User: The target is a Toprim domain-containing protein from a Candidatus Woesearchaeota archaeon: MNKSEIDKLILLLSKLDDLDFVIVEGVNDKKAIKNFSSVRILTTKTTAIFNVVEQIPKKSRVAILTDLDSEGKKLYSQLNSVLSQRGVIIDNRLRYFLFKNTELRQIEGLINFLDSHSP
The starting binder is a nanobody: QVQLQESGGGLVQAGGSLRLSCAASGNILNPKYMGWYRQAPGKERELVAGIYANGVTIYADSVKGRFTISRDNAKNTVYLQMNSLKPEDTAVYYCAVSRRLGGPGFNGIDYWGQGTQVTVSS

Computed backbone of the complex, before any changes:
Amino acid sequence: MNKSEIDKLILLLSKLDDLDFVIVEGVNDKKAIKNFSSVRILTTKTTAIFNVVEQIPKKSRVAILTDLDSEGKKLYSQLNSVLSQRGVIIDNRLRYFLFKNTELRQIEGLINFLDSHSP
Amino acid sequence: QVQLQESGGGLVQAGGSLRLSCAASGNILNPKYMGWYRQAPGKERELVAGIYANGVTIYADSVKGRFTISRDNAKNTVYLQMNSLKPEDTAVYYCAVSRRLGGPGFNGIDYWGQGTQVTVSS
């Protein structure tokens, strides 16, 4: 990644504070996001998807940060479909940036990824 | 061992200005992140502004356009210029630093200052 892309990633991570919720898979993903944001985080591995969805009001702004591997993409599609039908606003900017511009596939690796790609 | 020394707090009338300073000393060179946080009575500590060593800045929505964060890397010092102060800005203000690109989230903070009181009267 070049300097401009690193700066953009830092800004996208900081903008998570503007959201109402972030959804991740597990506690290690939650710990990784807490390095960059104080946003409310919901995990999928500790509860059923319906319980996660029930905690999210209409018109909430949400990022879905399940892992970027094949299983994480399936979970993203399920959550995106259900939440969008419920009137939740999905913010995809960070997820698309990570997929397009990085080799990172596990959300829990964010801080180490940034440290290795930053002077 | 790292020490953070805040200064510049005090009592000011609404509409006034204050400038906070925080110098980092000890076993720390060029922190990758420095930030200002605040905690009002009965509330959780919250981000005010953060600045990375590469110059990227972030602000809480409640202070955008009124507060400006800056840093002097040669002095390991971060500043917060607070203009157009309001009574709701009253809080203890804490300096924070991180050696990594952690921050503004609390898990990314390695060291916290002792805090300096800012009181804005109407």
Where do they meet?

Model: On a mostly helical surface. The binder's CDR2 lies against target D7, I10, L11 and S14, while CDR3 spans target K34 to F36 and I111 to S118. Numbering is sequential along each chain, not by an antibody scheme. All structures and binding effects here come from computation rather than measurement.

User: The first step is Y52K in CDR2, where the tyrosine rests on target I10. What happens?

Model: Predicted binding is weaker than for the starting design, which remains the current lead. No reliable pose emerges. A flexible, charged lysine probably covers the nonpolar isoleucine less well than a ring does.

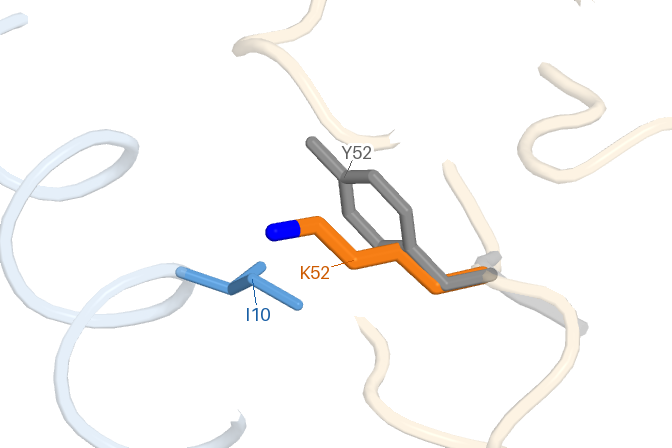
Y52K overlaid on the starting pose near target I10, with the old side chain gray, the new one orange and target residues blue. The close-ups each come from a single predicted structure, whose polar contacts are dashed; the text counts only contacts that most of the models share.

User: What about L101I in CDR3? The leucine touches target I10, L114 and S118, and its backbone hydrogen-bonds to D115.

Model: It scores above the start and becomes the current lead. Isoleucine keeps I10, L114 and the hydrogen bond, and leans on D115 instead of S118. Binder K32 in CDR1 also gains a salt bridge to D115 and a hydrogen bond to its backbone. Branching nearer the backbone may seat the loop better while preserving nonpolar contact.

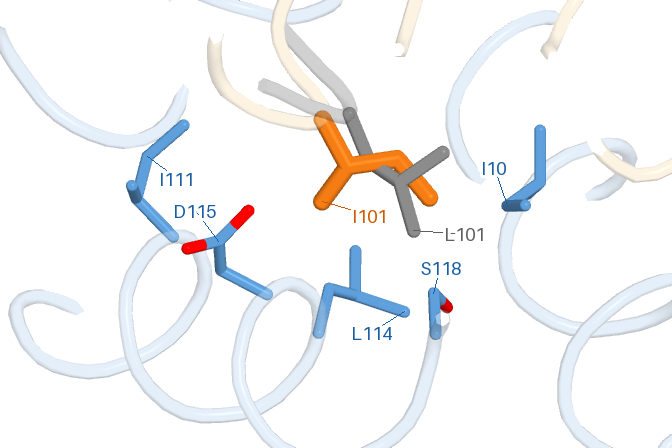
L101I beside target I10, I111, L114, D115 and S118.

User: How does Y52M fare, again replacing the ring on target I10?

Model: It scores far below the current lead, and its placement is uncertain. Methionine is nonpolar, so lysine's charge cannot explain both results. The flat, rigid ring may be what matters.

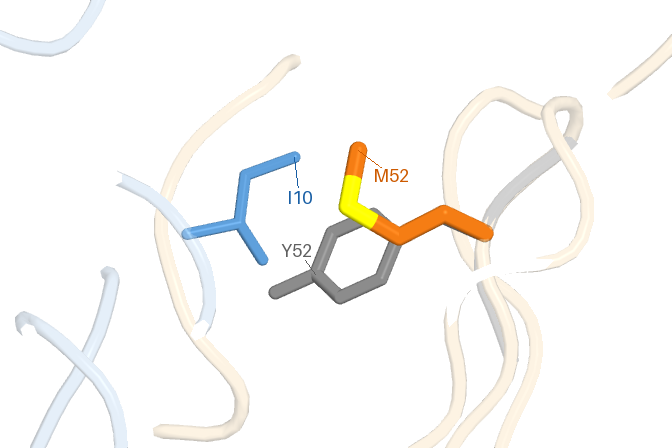
Y52M overlaid on the earlier pose near target I10.

User: Binder G103 in CDR3 makes a backbone-to-backbone hydrogen bond with target N35. What does G103A do?

Model: It is predicted to be very damaging, leaving no dependable pose. Even a methyl group may crowd this close approach, or the loop may need backbone angles that only glycine adopts easily.

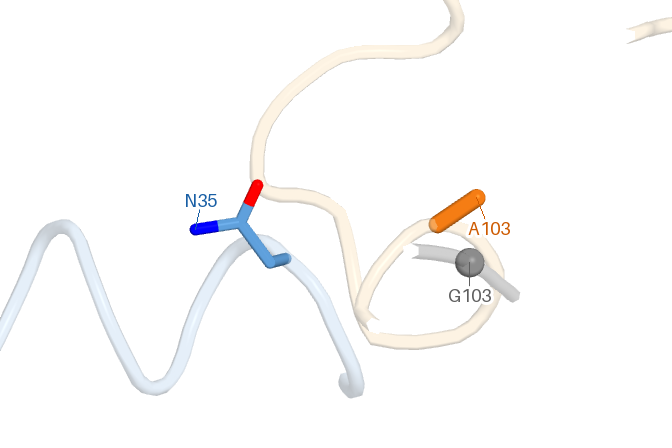
G103A overlaid on the earlier pose near target N35.

User: And G103V, at the same backbone contact?

Model: Predicted binding is again much weaker, with no settled pose. Any crowding or strain from alanine would plausibly apply to branched valine too.

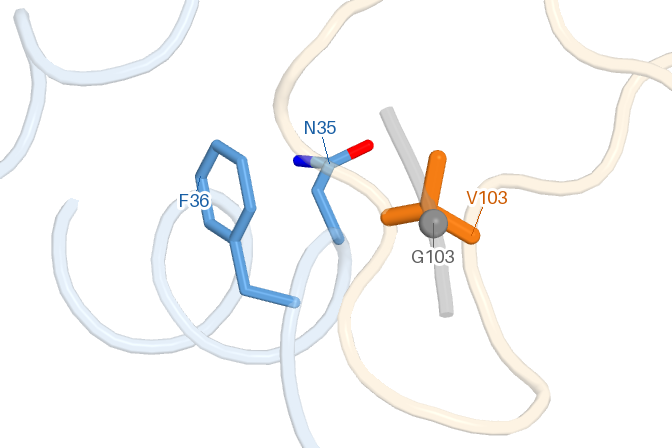
G103V overlaid on the earlier pose near target N35 and F36.

User: Binder I101 sits against target I10, L114 and D115, with a backbone hydrogen bond to D115. How about I101W?

Model: This is computed to be unfavorable, so isoleucine stays. Tryptophan touches the same residues plus S118, but the backbone hydrogen bond disappears. So do binder K32's bonds to D115 and binder N107's packing on target N35. The bulky ring probably displaces the loop.

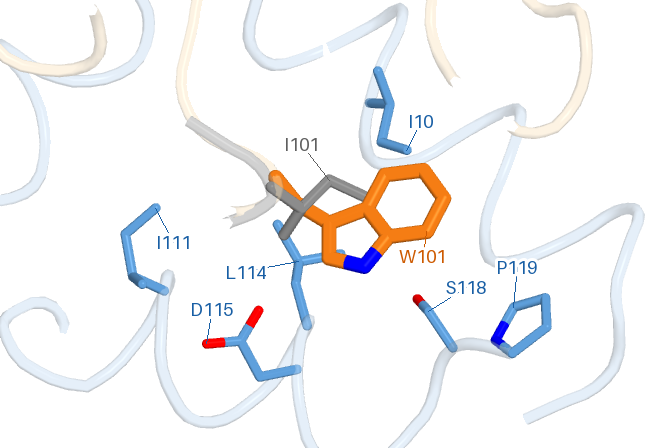
I101W beside target I10, I111, L114, D115, S118 and P119.

User: What of G108L in CDR3, where the glycine backbone hydrogen-bonds to target N35?

Model: It is expected to reduce affinity sharply. The complex is too uncertain to read contacts from, but leucine may not fit where the loop runs so near the target.

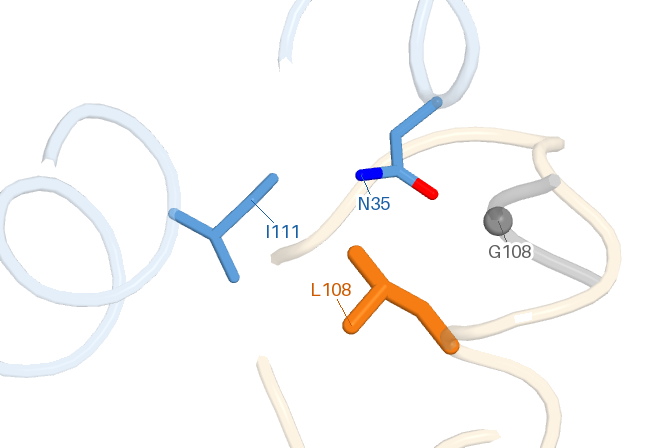
G108L beside target N35 and I111.

User: Binder N107 in CDR3 lies against target K34 and N35, bonding backbone to backbone with K34. What does N107Y do?

Model: The edit is predicted to be advantageous and joins I101 in the current lead. Tyrosine keeps those contacts and reaches target K31, probably because a ring lies well along the nonpolar stems of lysines. Binder G108 loses its hydrogen bond to N35, but binder K64 no longer sits near the like charge of target K15, which may help.

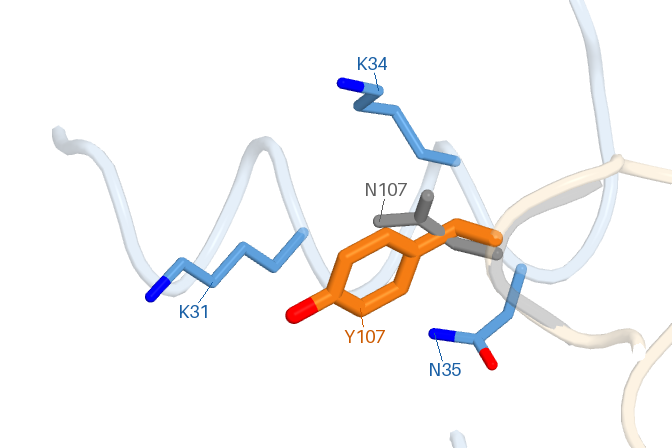
N107Y beside target K31, K34 and N35.

User: Binder G102 in CDR3 only grazes target N35 and I111. How does G102Y turn out?

Model: It scores far below the current lead. Tyrosine presses against target N35, F36 and I111 and hydrogen-bonds to D115, while binder K32 gains a bond to the backbone of target P119. However, K32 loses its salt bridge, and binder V56 leaves target D7 and L11. The stiff ring may win local contact by shifting the rest of the binder.

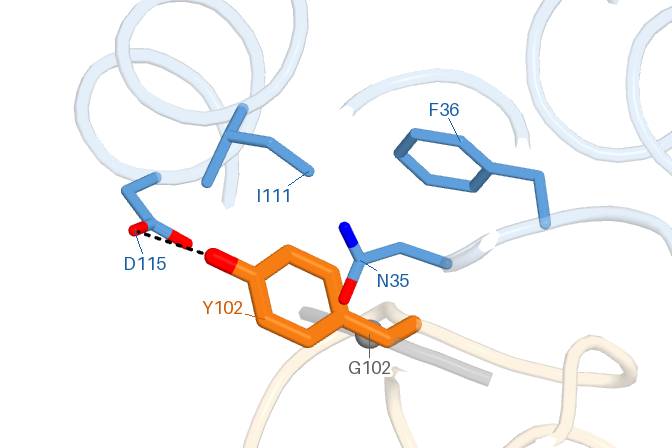
G102Y beside target N35, F36, I111 and D115.

User: And A53Y in CDR2, where alanine has no lasting contact with the target?

Model: It is predicted to be tolerated, scoring about level, and is not carried forward. Tyrosine reaches target P119, and binder K32 hydrogen-bonds to that residue's backbone. Meanwhile, binder R100 loses its salt bridge to target D115, and I101 loses its packing and hydrogen bond there. Gains and losses seem to cancel.

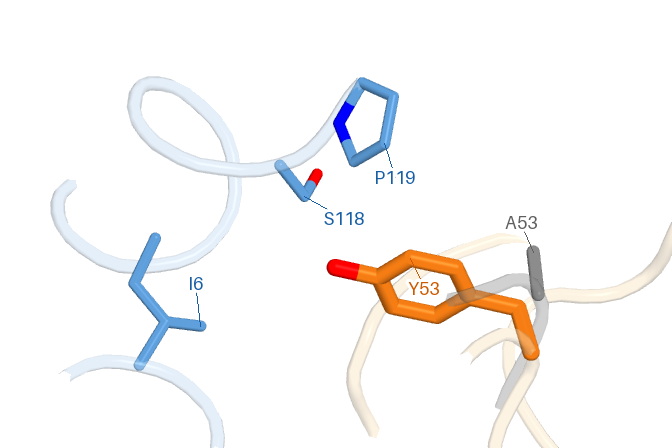
A53Y beside target I6, S118 and P119.

User: With Y107 in place, binder G108 just brushes target K34 and N35. What does G108L do now?

Model: Predicted binding is far weaker here too, without a trustworthy pose. The current lead already lacks G108's hydrogen bond, so glycine's small size or flexibility is the likelier requirement.

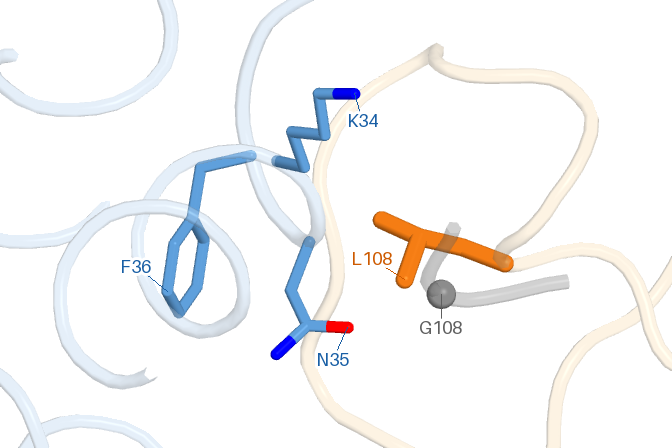
G108L beside target K34, N35 and F36.

User: What about G102R, at the binder glycine that skims target N35 and I111?

Model: It is expected to enhance affinity, and the current lead now carries I101, R102 and Y107. Arginine lies against N35 and I111 and forms a salt bridge with target D115. Binder K32 loses its own bridge, and R100 its hydrogen bond to target N112. Binder V56 shifts from target D7 to I10, N54 settles against D7, and I101 reaches S118. Unlike tyrosine, arginine replaces the lost charge pair and leaves V56 on target L11, which may explain the difference.

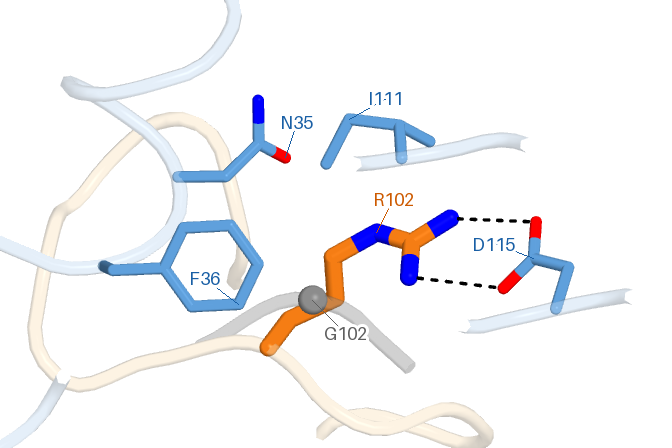
G102R beside target N35, F36, I111 and D115.

User: Binder G105 in CDR3 now has only light contact with target K34 through S38. How does G105R do?

Model: It is computed to be strongly unfavorable, and no clear pose is found. Light contact need not mean spare room: arginine may clash here or distort the turn after binder P104.

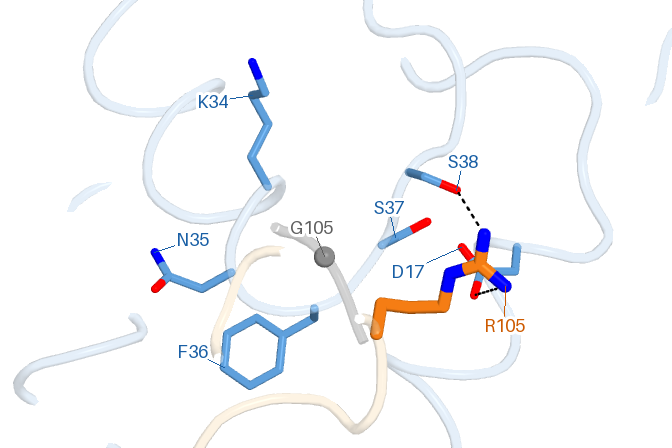
G105R overlaid on the earlier pose near target D17, K34, N35, F36, S37 and S38.

User: And G103R, where the binder glycine still bonds to the backbone of target N35?

Model: This scores far below the current lead, with no reliable placement. Small, branched and charged replacements all fare badly, suggesting that the position needs glycine itself.

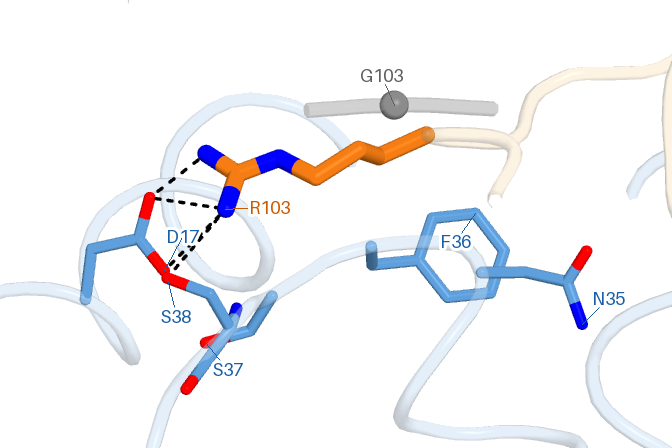
G103R overlaid on the earlier pose near target D17, N35, F36, S37 and S38.

User: Binder Y107 covers target K31, K34 and N35 and bonds to K34's backbone. What does Y107P do?

Model: It is predicted to be highly damaging. Only packing on K34 remains. Proline lacks both the ring's reach and a backbone NH to donate a hydrogen bond, and it may also bend the loop.

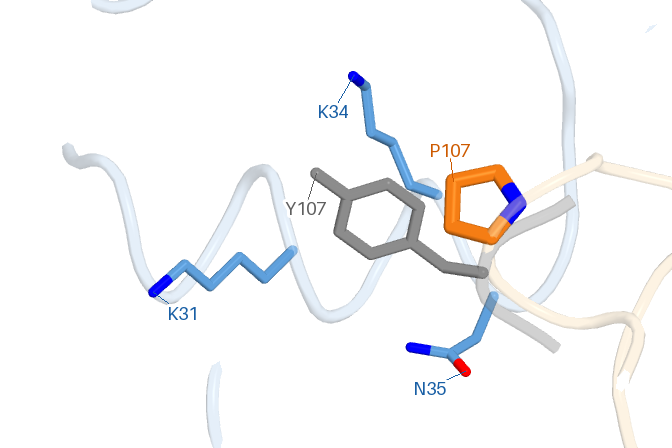
Y107P beside target K31, K34 and N35.

User: Which design is best overall?

Model: The one carrying L101I, N107Y and G102R, all in CDR3. It scores far above the start, though confidence in its predicted interface is moderate. Its sequence is: QVQLQESGGGLVQAGGSLRLSCAASGNILNPKYMGWYRQAPGKERELVAGIYANGVTIYADSVKGRFTISRDNAKNTVYLQMNSLKPEDTAVYYCAVSRRIRGPGFYGIDYWGQGTQVTVSS

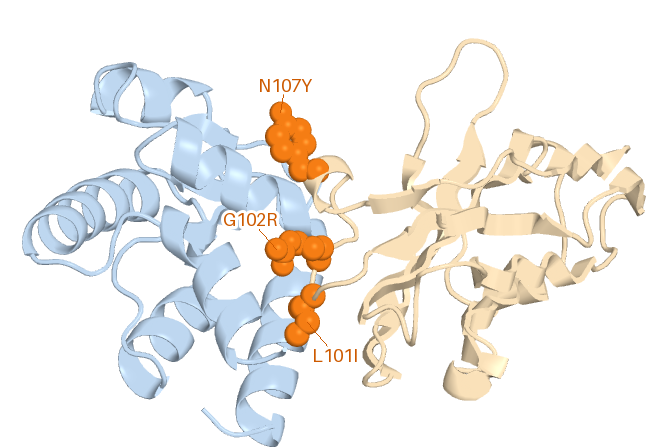
The whole final complex, with the target pale blue, the binder pale orange and the side chains that differ from the start as orange spheres.

User: What does this target want from a binder?

Model: The predictions favor nonpolar cover for target I10, from an aromatic ring at binder position 52 and a compact isoleucine at 101. They favor positive charge at target D115, supplied by binder R100 and R102, and tyrosine at 107, lying along target K31, K34 and N35 while keeping the backbone bond to K34. Binder N54, V56, I58 and P104 also contact the target, though no edit tests them.

They favor keeping glycine at binder 103, bonded to the backbone of target N35, and at 105 and 108. They argue against lysine or methionine at 52, bulky rings at 101 or 102, and proline at 107. Added contacts appear to help only when they do not cost the binder too much of its existing hold.